Researcher: The target is a gamma-glutamylcyclotransferase family protein from Flavobacteriaceae, possibly a single domain of it.

Target: MLMLDYLFVYGTLLKNFDSYMSKFLEKNAEFVSEGYFYGKLYEVSWYPGAVLSTNETEKVYGHIFKIKNEAKTFKILDDYEGIVETAEHPNEYTRVLIDAFLSNNTTIKSWVYVYNFKTTNLKRILSGNYLKQ

Starting binder: QEEEEFEEETFNEEQIKEFLRRLKELGPKNAIRILLRRLAKAHPLTDEEMKKILEVIKKIFGEEEAEEAYIELLEAVKKQRAFLAEFEEEEQ

Backbone model:
């Protein structure tokens, strides 16, 4: 795959209870742009979760980073997000590729952690923007 | 009743209870595993925070689950310390 080293972050995933992971990301990634992808944003608990959508009116806003040392860095991020390859139970998040729409109106392929459990009882964040609720 | 705005500042007992109730259908092991991973990887947990978390787990799921959670919590903290050590080694 060509450019598989971008990561879309859509809220407090980097800062929620994790000053160490925020510093880790700052040292292992470079900010690229603000942007969005097509999805729905939910309040999971003290942290948000997004799911994908084919409805172009449903957007999740956030920041795109270019990851350094992507194999090592994503292994650490996956572990942080609780993605365990040998788990007997489903993981809370999974990492998928999406089209990210940058503030300059270009599109890039980006990884994003999407919520993998039921959202039926979660509060929808209709703005799609966790940072500006 | 007062509500604090900053989620990142602290988690509280009520947030943990609601979190575990919401995930209870996944079974206590999976709900606790997800909770502990979130808490331990978010920041270094103090002994007092760990005691509070385990008391909530014991109240909701019972003493056996709290004992298993203690072991998982220690493992999560060990993983976090190993990560930090590796991270600091790369900076030097």
């Amino acid at each position: 795959m060509l450019m598989l080293d971008y990561l879309f972050v859509y809220g407090t995933l980097l800062k929620n209870f994790d000053s160490y992971m925020s510093k880790f990301l700052e040292k292992n990634a470079e900010f690229v742009s603000e942007g969005y992808f097509y999805g729905k944003l939910y309040e999971v608990s003290w942290y948000p979760g997004a799911v994908l959508s084919t409805n172009e009116t449903e957007k999740v806003y956030g920041h795109i980073f270019k990851i350094k040392n992507e194999a090592k860095t994503f292994k650490i991020l996956d572990d942080y997000e609780g993605i365990v390859e040998t788990a007997e139970h489903p993981n809370e998040y999974t990492r998928v590729l999406i089209d990210a729409f940058l503030s300059n109106n270009t599109t890039i392929k980006s990884w994003v952690y999407v919520y993998n459990f039921k959202t039926t009882n979660l509060k929808r964040i209709l703005s799609g923007n966790y940072l500006k609720q | 009743q007062e509500e604090e705005e900053f989620e990142e500042e602290t988690f509280n007992e009520e947030q943990i209870k609601e979190f575990l109730r919401r995930l209870k259908e996944l079974g206590p092991k999976n709900a606790i595993r997800i909770l502990l991973r979130r808490l331990a990887k978010a920041h270094p947990l103090t002994d007092e925070e760990m005691k509070k978390i385990l008391e909530v787990i014991k109240k909701i799921f019972g003493e056996e689950e709290a004992e298993e959670a203690y072991i998982e919590l220690l493992e999560a903290v060990k993983k976090q310390r190993a990560f930090l050590a590796e991270f600091e080694e790369e900076e030097q």

What is the site like?

Modeller: It spans helices, strands and loops, mixing aromatic and charged side chains. All structures and binding effects here are computational predictions, not measurements. The starting binder has no reliable pose. Each mutant is made from, and compared with, the template, meaning the best design so far.

Researcher: What happens with L26N in binder helix 2 and R38Q in helix 3?

Modeller: The mutant ranks far higher and becomes the template. N26 rests against target F117. Q38 lies along target W46 and Y47, hydrogen-bonding to the W46 backbone and to E92. An amide can both donate and accept hydrogen bonds, which may suit this pocket, though neither replacement is isolated.

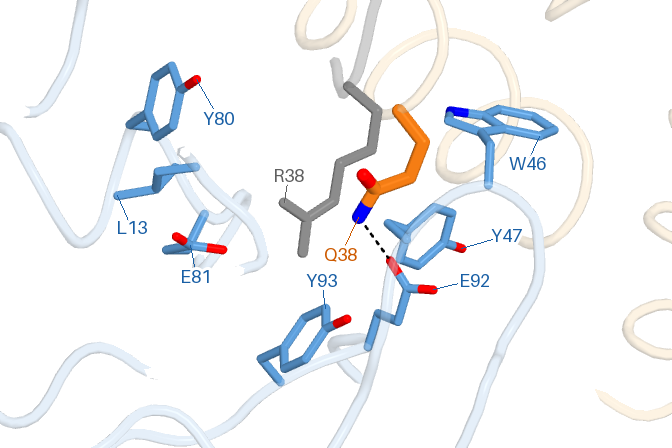
R38Q near target W46, Y47 and E92, with the old side chain gray, the new one orange and target residues blue. The close-ups each come from a single predicted structure, whose polar contacts are dashed; the text counts only contacts that most of the models share.

Researcher: And Q38V with E86L in helix 5?

Modeller: The pair is predicted to be deleterious, so the template stays. Valine still touches target W46 and Y47 but loses glutamine's hydrogen bonds, a plausible cost. L86 only grazes target I76.

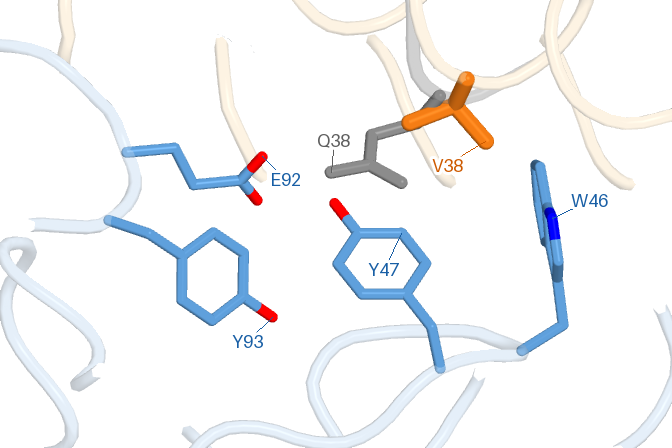
Q38V beside target W46, Y47 and E92.

Researcher: What about Q15E and F19L in helix 2, plus K41N in helix 3?

Modeller: This mutant outperforms in silico, and all three carry forward. E15 reaches target W46, while the smaller L19 keeps phenylalanine's contacts with target S45, W46 and Y47. N41 gives up lysine's salt bridge to target E81 but stays against Y80, hydrogen-bonding to its backbone.

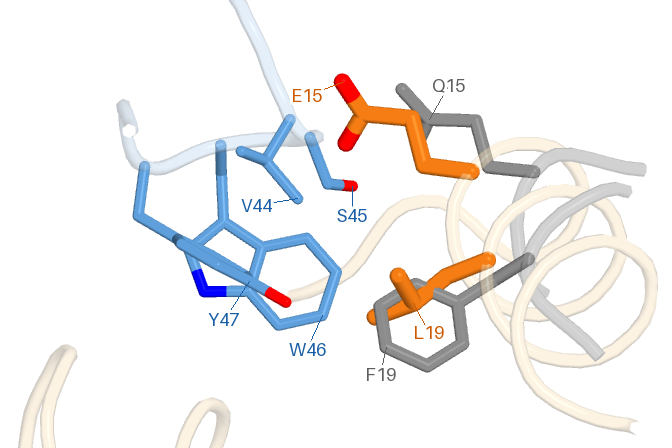
F19L and Q15E beside target S45, W46 and Y47.

Researcher: L39A in helix 3 with E88F in helix 5?

Modeller: They are predicted to be beneficial and join the template. Where glutamate had no lasting contact, F88 meets target K23 and F24, probably covering nonpolar surface. A39 largely withdraws from target W46, while binder F11 and L35 now touch it.

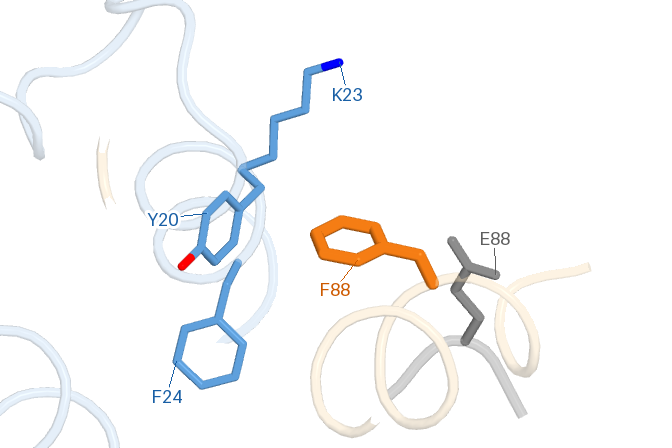
E88F near target Y20, K23 and F24.

Researcher: How do E25K in helix 2, and R33Y and N41R in helix 3, fare?

Modeller: The mutant is less likely to bind, by the model, and is set aside. K25 loses a faint contact with target K118, perhaps through charge repulsion. Yet Y33 settles against target H89, and R41 hydrogen-bonds to target T12 and Y80 and pairs with E81. Added contacts do not guarantee improvement.

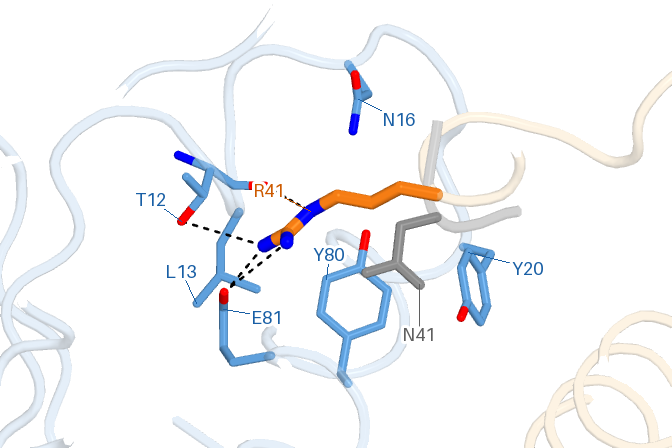
N41R among target T12, Y80 and E81.

Researcher: What of I34T in helix 3 and F87Y in helix 5?

Modeller: Together they are predicted to be advantageous, giving a new template. T34 keeps isoleucine's contact with target E92 but leaves F117, which binder N30 now touches. Y87 lies against target F24 and I76, as phenylalanine did. Binder E25 gains a hydrogen bond to target T120, and N26 to the K118 backbone, so the benefit may be indirect.

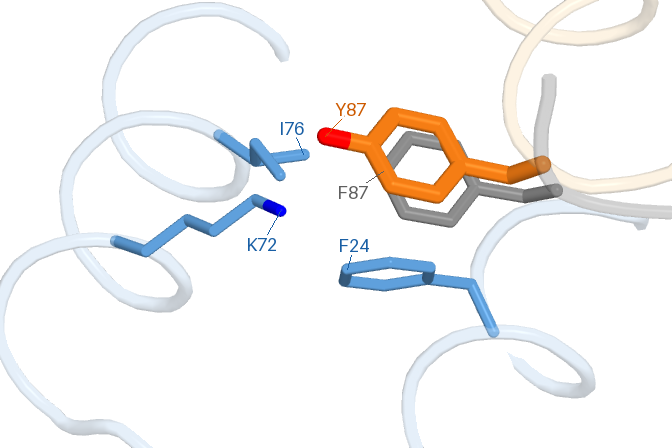
F87Y beside target F24, K72 and I76.

Researcher: R22D in helix 2 with N30D in helix 3?

Modeller: This is predicted to be highly damaging, and the template stands. No reliable pose remains. R22 had hydrogen-bonded to the target V44 backbone and touched L122, and N30 had met target F117. Aspartate lacks arginine's reach and donor groups, and both replacements add negative charge near an acidic surface. Either could be responsible.

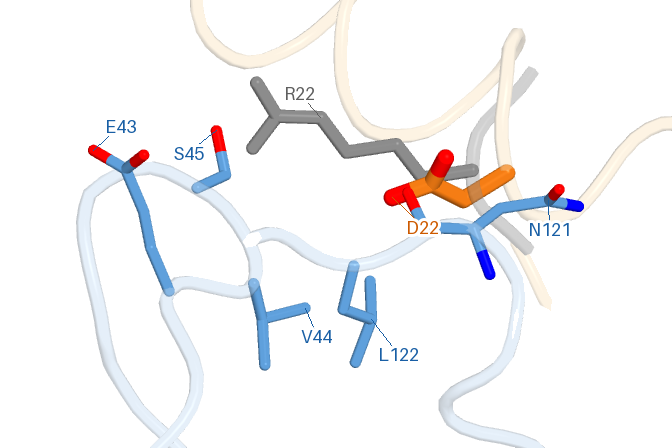
R22D, laid onto the template's pose, near target V44 and L122.

Researcher: And I32T in helix 3 with Q80K in helix 5?

Modeller: The mutant ranks lower and is dropped. Binder position 32 makes no lasting target contact either way. K80 newly reaches target Y20, while binder P44 leaves it. Threonine might weaken the binder's own helix, but the contacts do not settle the cause.

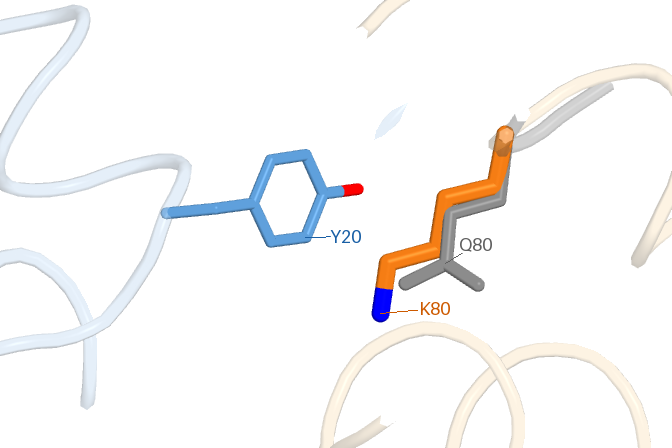
Q80K beside target Y20.

Researcher: What if Q80K comes with the loop replacement H43F?

Modeller: That is predicted to be neutral, leaving the template unchanged. K80 again takes over from binder P44 at target Y20. F43 reaches target W46, which histidine did not, while binder F11 loses it. These exchanges may cancel, and they cast some suspicion on I32T in the previous mutant.

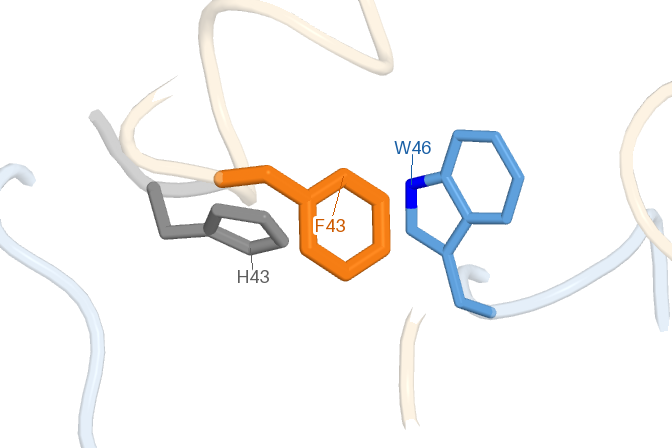
H43F beside target W46.

Researcher: What about E2K and F11V in loops, with F6L in helix 1?

Modeller: The combination underperforms in silico and is not kept. Binder positions 2 and 6 stay off the target. V11 still touches target W46, though with less surface to offer than phenylalanine, and binder P44 leaves target Y20. No single cause is clear.

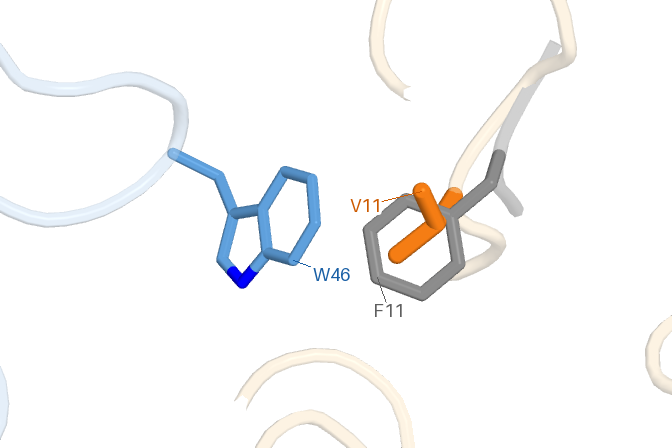
F11V beside target W46.

Researcher: R33V in helix 3 with the loop replacement P44D?

Modeller: The mutant ranks far lower, so the template holds. V33 loses arginine's hydrogen bond and contact with target H89, and D44 loses proline's contact with target Y20. Swapping a rigid, nonpolar ring for a charge may also unsettle the binder's loop.

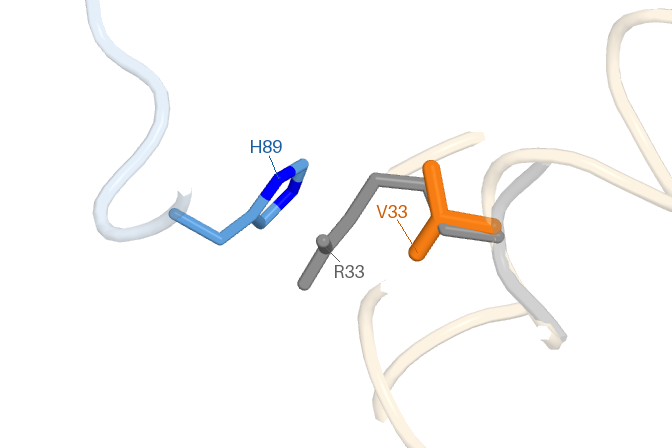
R33V near target H89.

Researcher: How about L35F in helix 3 with H43F?

Modeller: They are predicted to be strongly deleterious and are discarded. Both rings meet target W46, previously only brushed by L35, but binder E25 and N26 lose their hydrogen bonds to target T120 and K118. Since H43F appeared in a neutral mutant, crowding by F35, or by both rings together, seems likely.

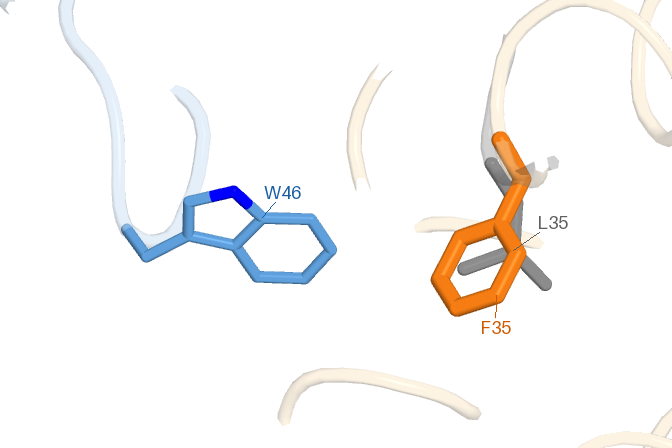
L35F beside target W46.

Researcher: Q38I in helix 3 with F83V in helix 5?

Modeller: By the model, this mutant is much less likely to bind, and the template remains. The pose shifts. I38 keeps target W46 and Y47 but, like valine earlier, cannot hydrogen-bond to E92. V83 loses phenylalanine's contacts with target M21, F24 and I76, probably being too short for that hydrophobic patch.

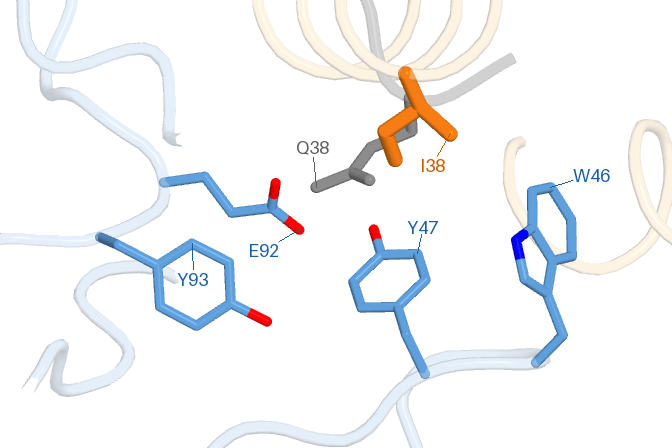
Q38I beside target W46, Y47 and E92.

Researcher: And N30A and R33V in helix 3, with E65Q in helix 5?

Modeller: These are predicted to be tolerated, without replacing the template. A30 keeps target F117 and adds H89 and P90. V33 touches target H89 without arginine's hydrogen bond, and position 65 stays off the interface. This points toward P44D in the earlier R33V mutant, although A30 may compensate here.

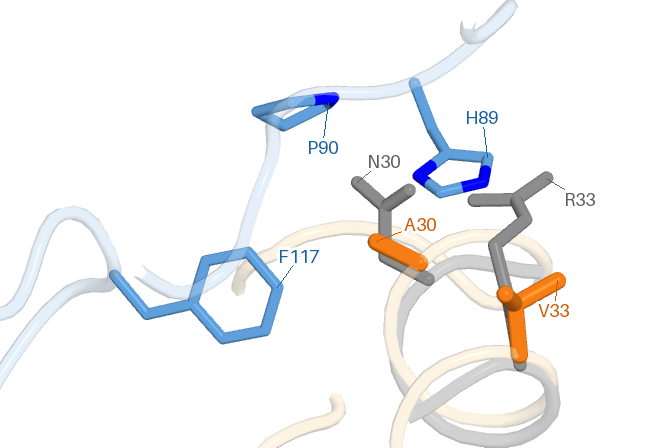
N30A and R33V near target H89, P90 and F117.

Researcher: The loop replacement F11M with N26F in helix 2?

Modeller: The pair ranks lower and is not carried forward. M11 loses target W46. F26 keeps target F117 and adds P90, but forfeits asparagine's hydrogen bond to the K118 backbone. Binder L19 also leaves target S45 and Y47, suggesting the larger ring reseats the helix.

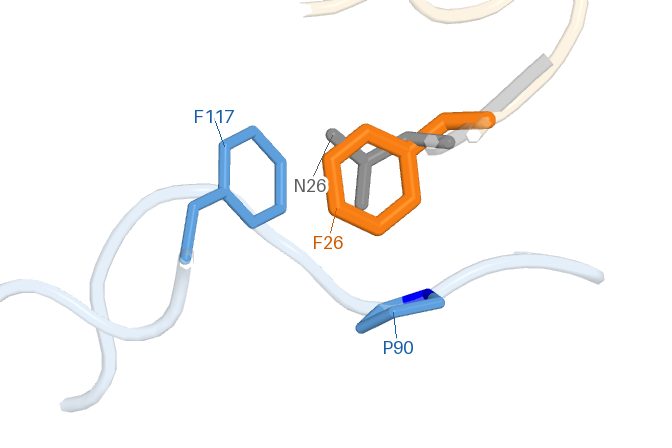
N26F near target P90 and F117, with the old binder laid onto the new pose.

Researcher: What about E15L and L23I, both in helix 2?

Modeller: The mutant underperforms severely in silico and is dropped. No dependable pose survives, although E15 only grazed target S45, and L23 only brushed target V44, Y47, Y115 and F117. Isoleucine's branch near the backbone might fit poorly, but such light contacts do not explain the result.

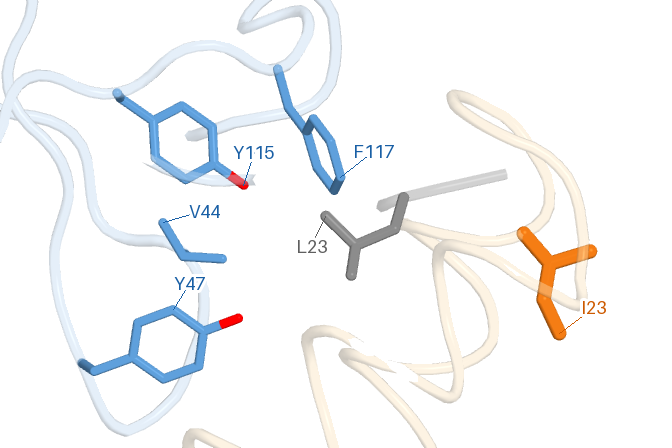
L23I, laid onto the template's pose, near target V44, Y47, Y115 and F117.

Researcher: Which design is best overall?

Modeller: The template carrying Q15E, F19L, L26N, I34T, R38Q, L39A, K41N, F87Y and E88F. It ranks far higher than the start, with a confidently predicted interface.

Final binder: QEEEEFEEETFNEEEIKELLRRLKENGPKNAIRTLLRQAANAHPLTDEEMKKILEVIKKIFGEEEAEEAYIELLEAVKKQRAFLAEYFEEEQ

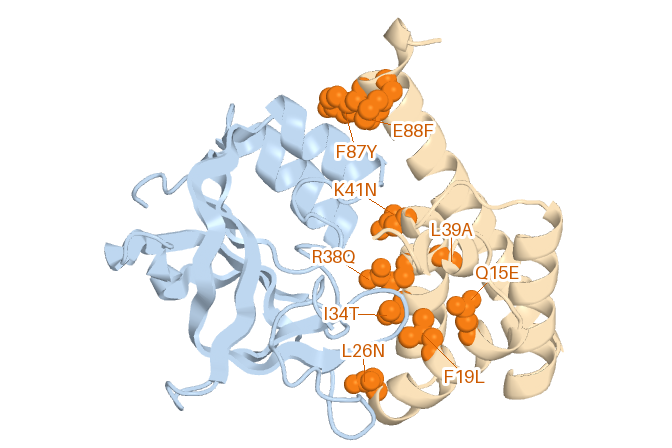
The final complex, with the target pale blue, the binder pale orange and side chains that differ from the start as orange spheres.

Researcher: So what does this target want from a binder?

Modeller: The predictions favor nonpolar patches held in place by well-positioned polar groups, though every replacement comes in combination, so individual preferences are inferences. Binder aromatics at 83, 87 and 88 cover the patch around target F24, with P44 and L84 against target Y20. Binder F11, L19 and the small A42 surround target W46.

Among polar binder residues, the favored ones are glutamine at 38 for target E92, and R22, N26 and N41 for the target's backbone. Binder E25 hydrogen-bonds to target T120, while R37 and K79, never varied, pair with target E92 and D79. Binder positions 30 and 33 accept small nonpolar residues together.

The predictions disfavor mutants with branched hydrophobics at 38, a shortened 83, bulky rings at 26 or 35, aspartate at 44 or at 22 and 30 together, and E15L combined with L23I.